Scientist: The target is a BolA family transcriptional regulator: MNADTIRELIQSGLPGADVRVLGDDGAHFEAVVIAPQFTGRSLVQRHQQVYACLGERMRAEIHALQLRTLSPEEVHKPS

The starting binder is a nanobody: DVQLQASGGGSVQAGGSLRLSCVASQNVFRNALSGWYRQVPGSQRERVALIFGDNTYYAGSVEGRFTISRDNAKNSIYLQMNNLKPEDSAVYYCRALTMNDYWGQGTQVTVSS

How does it sit?

Colleague: Numbering runs sequentially along each chain, with no antibody scheme. The binder's CDR1 and CDR2 lie against the target's strands, with N31 on R20 and L22, and F52 on D18, V19, R20, V32 and I34. CDR3 forms backbone hydrogen bonds to target R68, while binder L33, R47, L50 and Y57 meet the helix carrying V75 and H76. All structures and outcomes here are computed, and none is confirmed by experiment.

Scientist: The first step is N to H at binder position 31, which rests on target R20 and L22. What happens?

Colleague: It is predicted to boost binding greatly, giving the best design so far. H31 stays on L22 and hydrogen-bonds to target E30, while binder L97 picks up target L70. The ring probably offers a better-placed donor for the carboxylate.

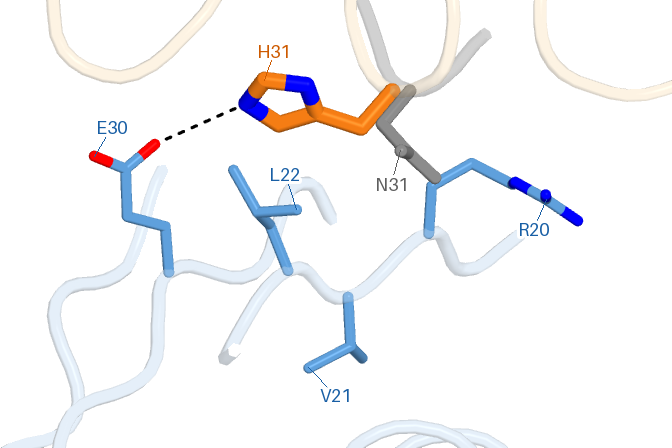
N to H at position 31 near R20, V21, L22 and E30, with the old side chain gray, the new orange and target residues blue. Here and below, any dashes link polar atoms that lie close in one sampled model; the text counts only contacts that most of the models share.

Scientist: What about F to W at position 52, in CDR2, lying over the target's D18 to R20, V32 and I34?

Colleague: That variant is expected to be a much weaker binder, with no reliable placement on the target. The larger indole may not fit where the phenyl ring does.

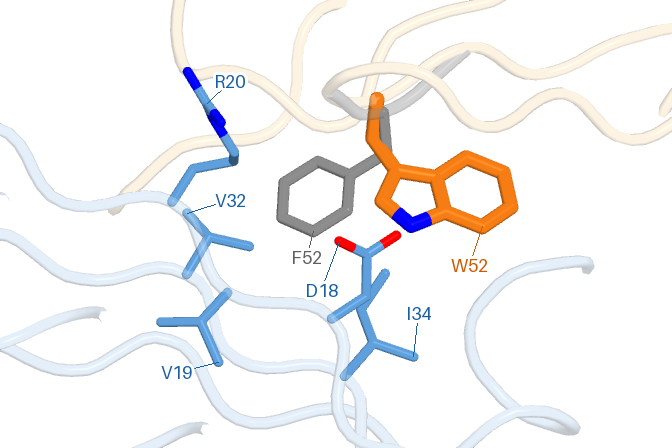
F to W at position 52, laid onto the earlier pose near R20, V32 and I34.

Scientist: Next come R to Y at position 30, G to E at 53 and R to H at 95. Binder R30 grazes target R20 and L22, G53 grazes R20, and R95 brushes K77 to S79.

Colleague: Together they are predicted to destabilize the complex severely, and no dependable pose emerges. Two positive charges go and a negative one arrives, but no single mutation can be blamed.

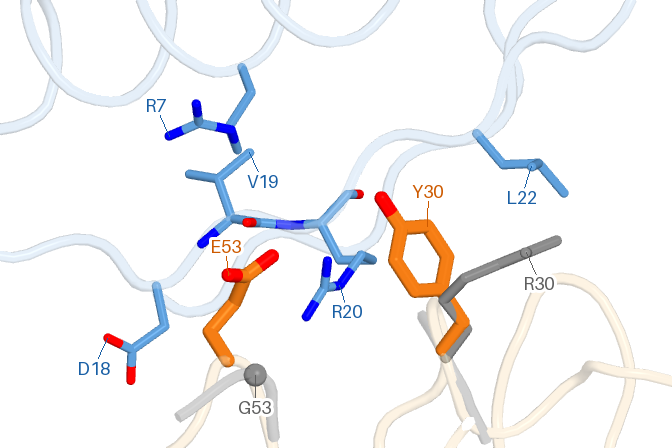
G to E at position 53 and R to Y at position 30, near D18, R20 and L22.

Scientist: And M to I at position 99? This CDR3 methionine lies against target E30 and Q66 to R68, bonding to R68 through its backbone.

Colleague: Isoleucine is predicted to stabilize the complex, so this becomes the best design so far. It keeps the R68 bond and adds a backbone bond to E30. Binder R30 gains a backbone bond to target R20, and H31 settles against R20 and E30, though L97 leaves L70. A beta-branched side chain may hold the loop in a suitably extended shape.

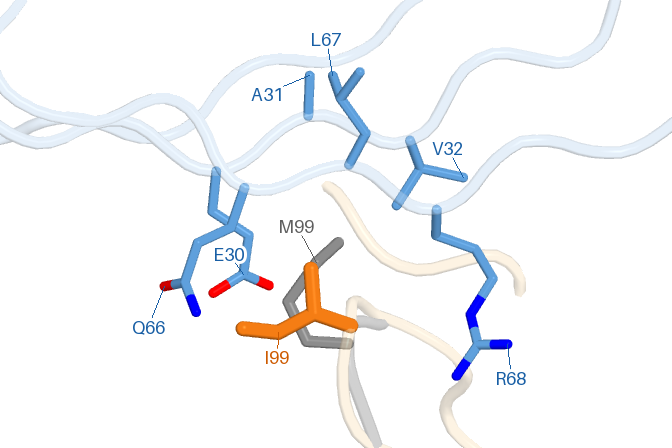
M to I at position 99, near E30, Q66, L67 and R68.

Scientist: Its neighbor T98 hydrogen-bonds to target E30 and, by its backbone, to R68. How does T to H at position 98 fare?

Colleague: It is expected to be a weaker binder. H98 keeps the backbone bond and leans on E30 and V32, but neither it nor H31 now hydrogen-bonds to E30. CDR1 also loosens from target R20. In this setting, the added packing apparently fails to repay those losses.

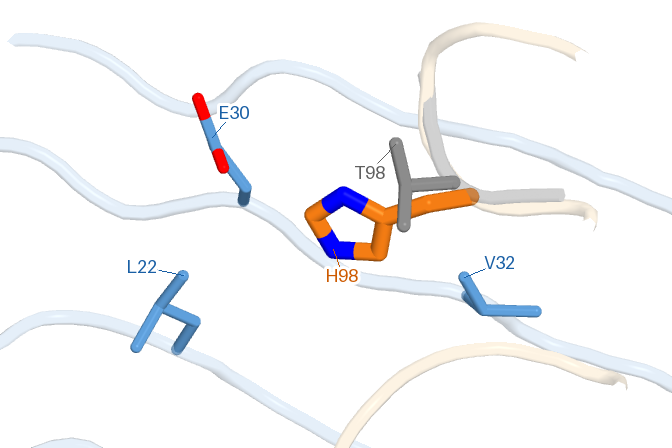
T to H at position 98, near L22, E30 and V32.

Scientist: Suppose T to H at position 98 comes with R to E at 30 and D to T at 101. Binder R30 has its backbone bond to target R20, T98 bonds to E30 and R68, and D101 has no lasting contact.

Colleague: The set is predicted to diminish binding sharply, leaving the pose uncertain. Reversing the charge at 30 could contribute, though this step cannot separate the mutations.

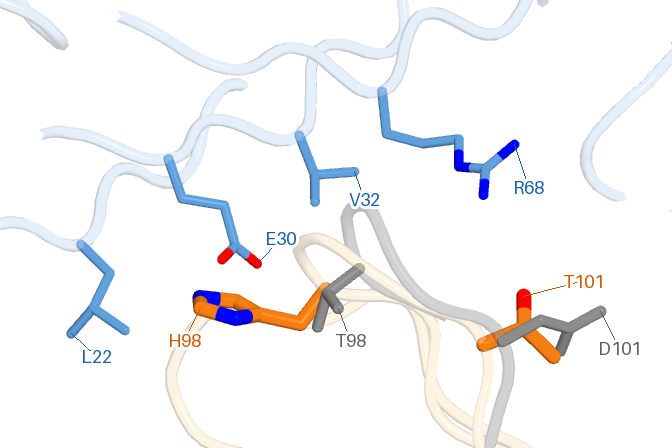
T to H at position 98 and D to T at position 101, laid onto the earlier pose near E30, V32 and R68.

Scientist: Now take L to F at position 50, R to Y at 95 and I to E at 99. L50 touches target V75, R95 skims K77 to S79, and I99 sits against E30, Q66 and L67.

Colleague: A far weaker binder is expected, without a credible docked structure. Glutamate at 99 might be repelled by target E30, but the aromatic substitutions could matter too.

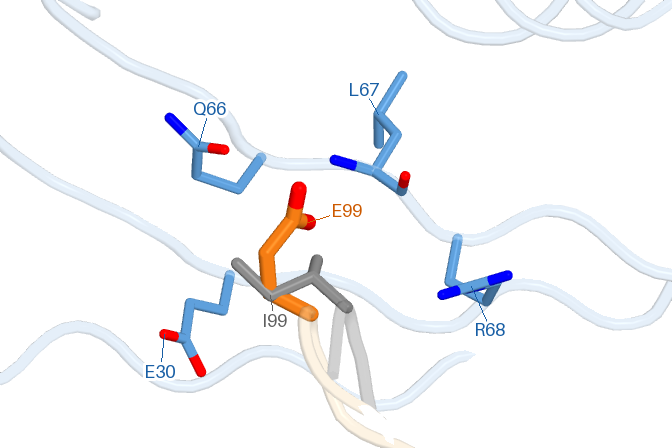
I to E at position 99, near E30, Q66, L67 and R68.

Scientist: What of N to R at position 100, which only brushes target R68?

Colleague: Predicted binding is essentially unchanged, and the best design so far stands. Arginine is just as peripheral, which may explain the tolerance, although the bonds from binder R30 to target R20 and from T98 to E30 drop out.

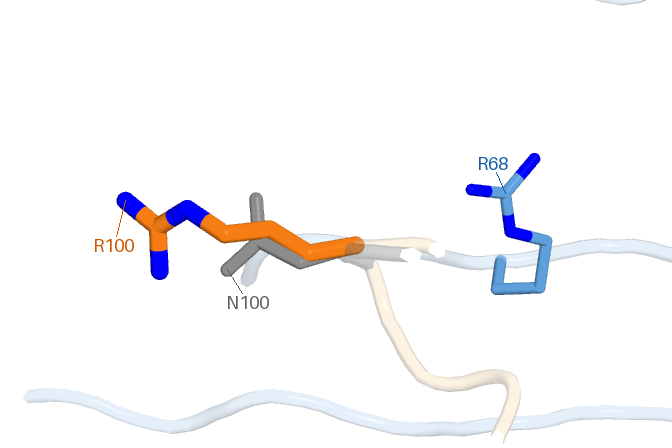
N to R at position 100, near R68.

Scientist: Then R to F at position 95, by itself? The arginine lightly touches the target's K77, P78 and S79.

Colleague: This is predicted to destabilize the complex. F95 finds no lasting partner. Binder D101 gains a salt bridge to target R68 and R47 adds contacts, but H31, F52 and Y57 each lose some packing. A flexible polar side chain may better suit this end of the target.

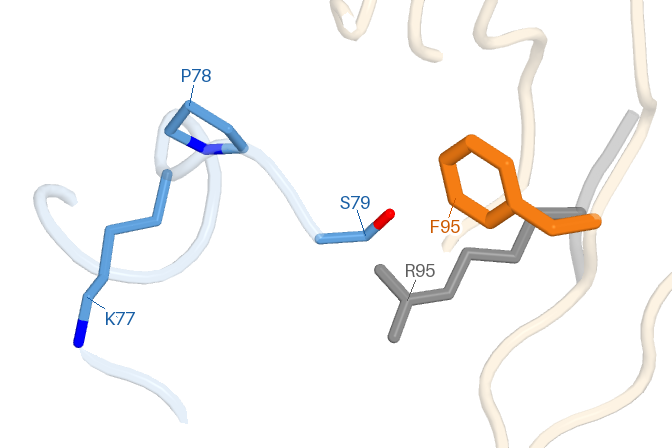
R to F at position 95, near K77, P78 and S79.

Scientist: The next step combines H to Y at position 31, T to H at 98 and N to R at 100. H31 touches target R20 and L22 and bonds to E30, T98 bonds to E30 and R68, and N100 grazes R68.

Colleague: This one is expected to be a stronger binder, and all three mutations enter the best design so far. Y31 lies on V21 and L22, H98 covers E30 and V32 while keeping its R68 backbone bond, and L97 regains L70. R100 stays peripheral. Alone, H98 is unfavorable and R100 neutral, so tyrosine or some cooperation may be responsible, but Y31 is never tested separately.

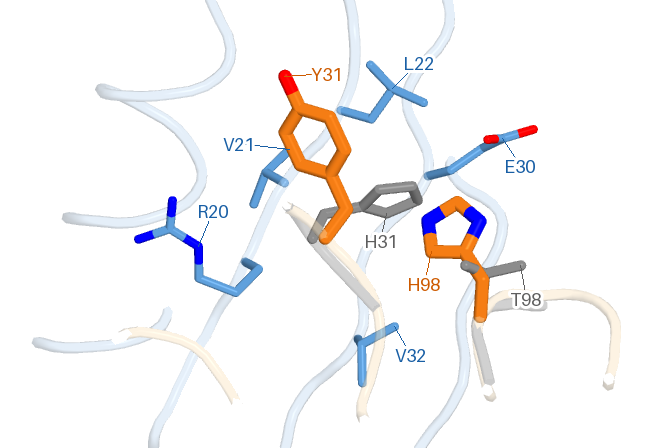
H to Y at position 31 and T to H at position 98, near V21, L22, E30 and V32.

Scientist: From there, consider Y to W at position 31, F to E at 52 and I to H at 99. The old residues cover, respectively, target V21 and L22, the patch around V32 and I34, and E30, Q66 and L67.

Colleague: They are predicted to destabilize the complex greatly, and the nanobody has no clear placement. Putting a carboxylate on a partly hydrophobic patch beside target D18 is one plausible cause among several.

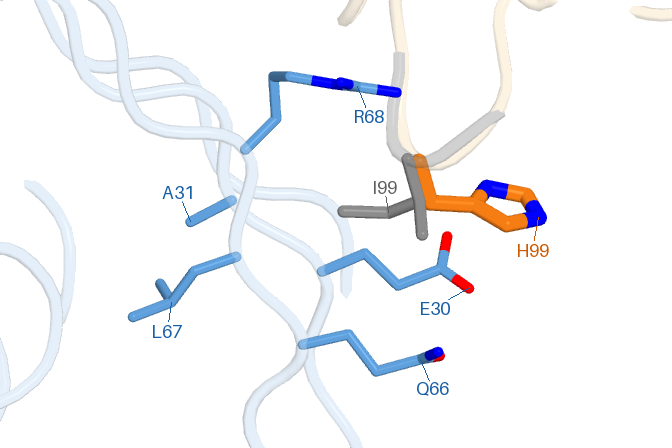
I to H at position 99, laid onto the earlier pose near E30, Q66, L67 and R68.

Scientist: What if Y to W at position 31 comes with F to L at 52 and G to S at 53? Y31 rests on target V21 and L22, F52 on its strand patch, and G53 just reaches R20.

Colleague: Predicted binding diminishes steeply, with no trustworthy pose. Shape changes at several nearby positions at once, so the cause is unresolved.

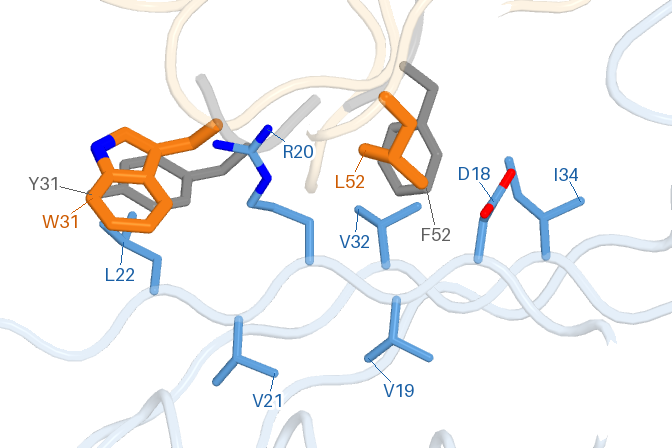
F to L at position 52 and Y to W at position 31, near R20, L22, V32 and I34.

Scientist: And F to L at position 52 alone, replacing the ring over target D18 to R20, V32 and I34?

Colleague: That too is expected to be a much weaker binder with an unsettled pose, so it could suffice to explain the previous step. Since leucine and tryptophan both fare badly, the site seems to need phenylalanine's size and flat shape.

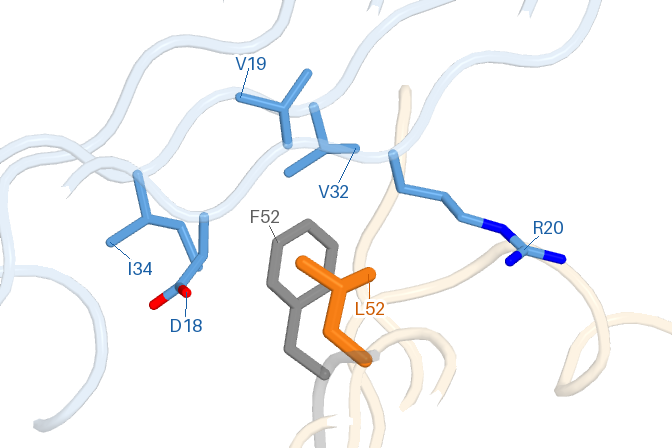
F to L at position 52, near D18, V19, R20, V32 and I34.

Scientist: How about R to A at position 30, now only in glancing contact with target R20?

Colleague: A large loss of binding is predicted. Alanine still grazes R20, and binder H98 even gains a hydrogen bond to target E30, so the contacts do not explain it.

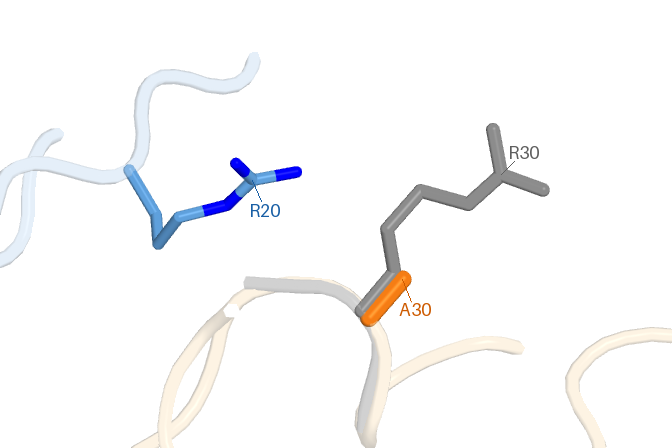
R to A at position 30, near R20.

Scientist: Then I to L at position 99, where isoleucine meets target E30, Q66 and L67 and bonds to R68?

Colleague: The swap is predicted to destabilize the complex substantially, yet leucine has the same partners. Contacts give no reason, but like methionine it lacks beta branching, which supports the idea that loop shape matters.

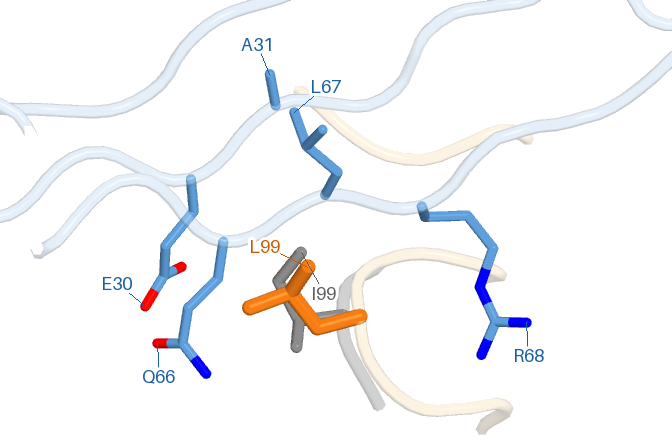
I to L at position 99, near E30, Q66, L67 and R68.

Scientist: Back at the arginine skimming target R20, what does R to G at position 30 do?

Colleague: It is predicted to diminish binding heavily, and the pose becomes doubtful. Glycine removes the side chain and may also make CDR1 too flexible.

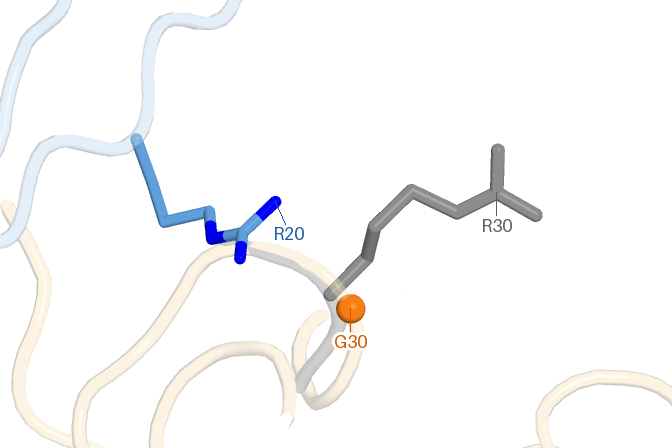
R to G at position 30, near R20.

Scientist: And H to W at position 98? Histidine rests on target E30 and V32, with its backbone bond to R68.

Colleague: The variant is expected to be a far weaker binder. Tryptophan spreads further, onto R20, V21, L22 and A31, and hydrogen-bonds to E30. However, binder Y31 loses V21, Y57 loses V75, and contacts around the helix rearrange. The bulky ring may crowd CDR1 and shift the fit.

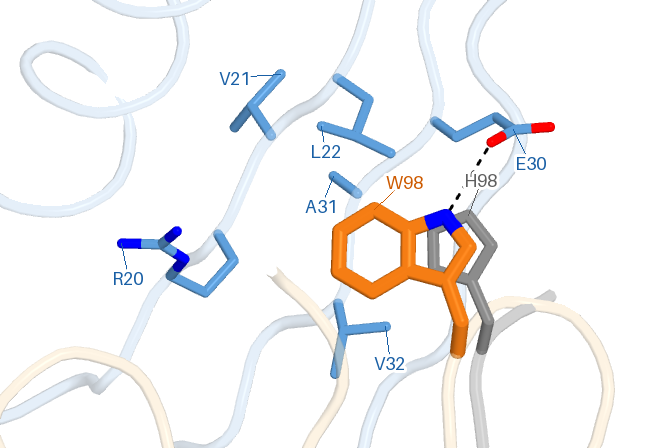
H to W at position 98, near R20, V21, L22, E30 and V32.

Scientist: What about R to Q at position 30, again at that light contact with target R20?

Colleague: Glutamine is predicted to destabilize the complex markedly, despite touching R20 just as lightly. Alanine, glycine and glutamine all lack arginine's charge and reach, so either may matter, perhaps by supporting the loop.

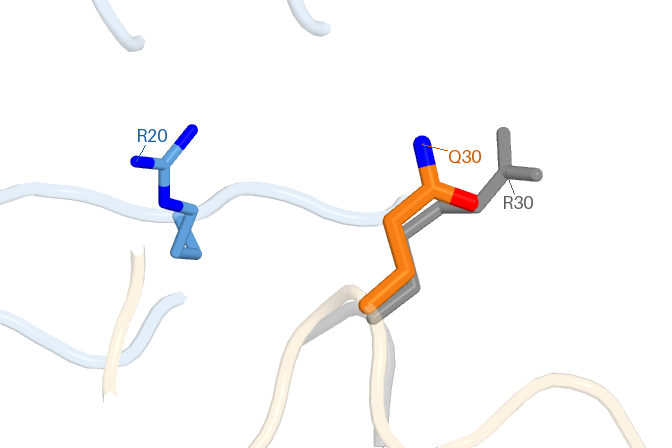
R to Q at position 30, near R20.

Scientist: And D to H at position 101, where the CDR3 aspartate brushes target R68?

Colleague: It is predicted to diminish binding greatly. H101 has no stable partner, and binder L97 loses target L70. Aspartate may help position CDR3 or provide a favorable charge near R68.

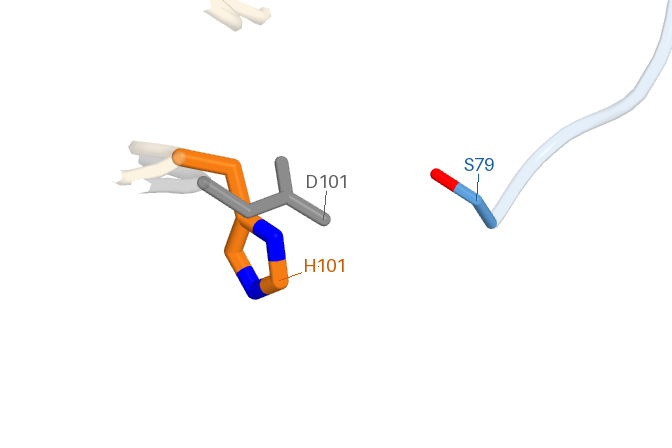
D to H at position 101, near S79.

Scientist: Which design is best overall?

Colleague: The one carrying Y31, H98, I99 and R100: DVQLQASGGGSVQAGGSLRLSCVASQNVFRYALSGWYRQVPGSQRERVALIFGDNTYYAGSVEGRFTISRDNAKNSIYLQMNNLKPEDSAVYYCRALHIRDYWGQGTQVTVSS

It is expected to be a much stronger binder than the start, and its interface is modelled with confidence.

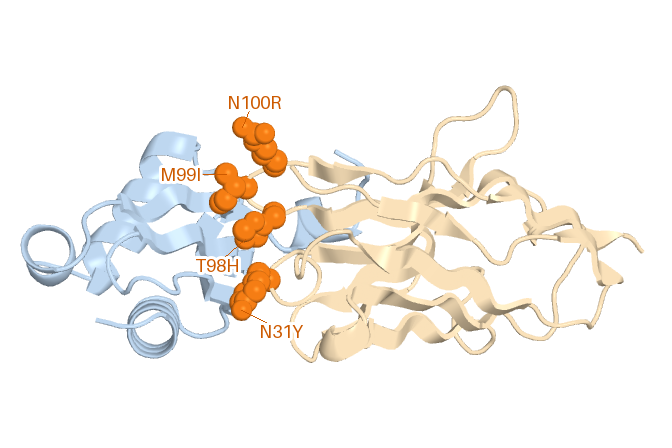
The final complex, with the target pale blue, the binder pale orange and side chains that differ from the start as orange spheres.

Scientist: So what does this target want from a binder?

Colleague: The predictions favor close-fitting cover for its strands: phenylalanine at binder position 52 over V32 and I34, and a ring at 31 on L22. In CDR3, they favor beta-branched isoleucine at 99 and backbone bonds from 98 and 99 to target R68, with histidine at 98 favored only in the combination with Y31 and R100. Binder L33, R47, L50 and Y57 hold the helix at V75 and H76, and N55 bonds to D18, though none is varied alone.

They also favor keeping binder R30, R95 and D101 despite their modest contacts, with R95 ultimately bonding to target S79, while position 100 accepts asparagine or arginine. They argue against resizing F52, placing tryptophan at 98 or leucine at 99, and assuming that more contacts mean better binding.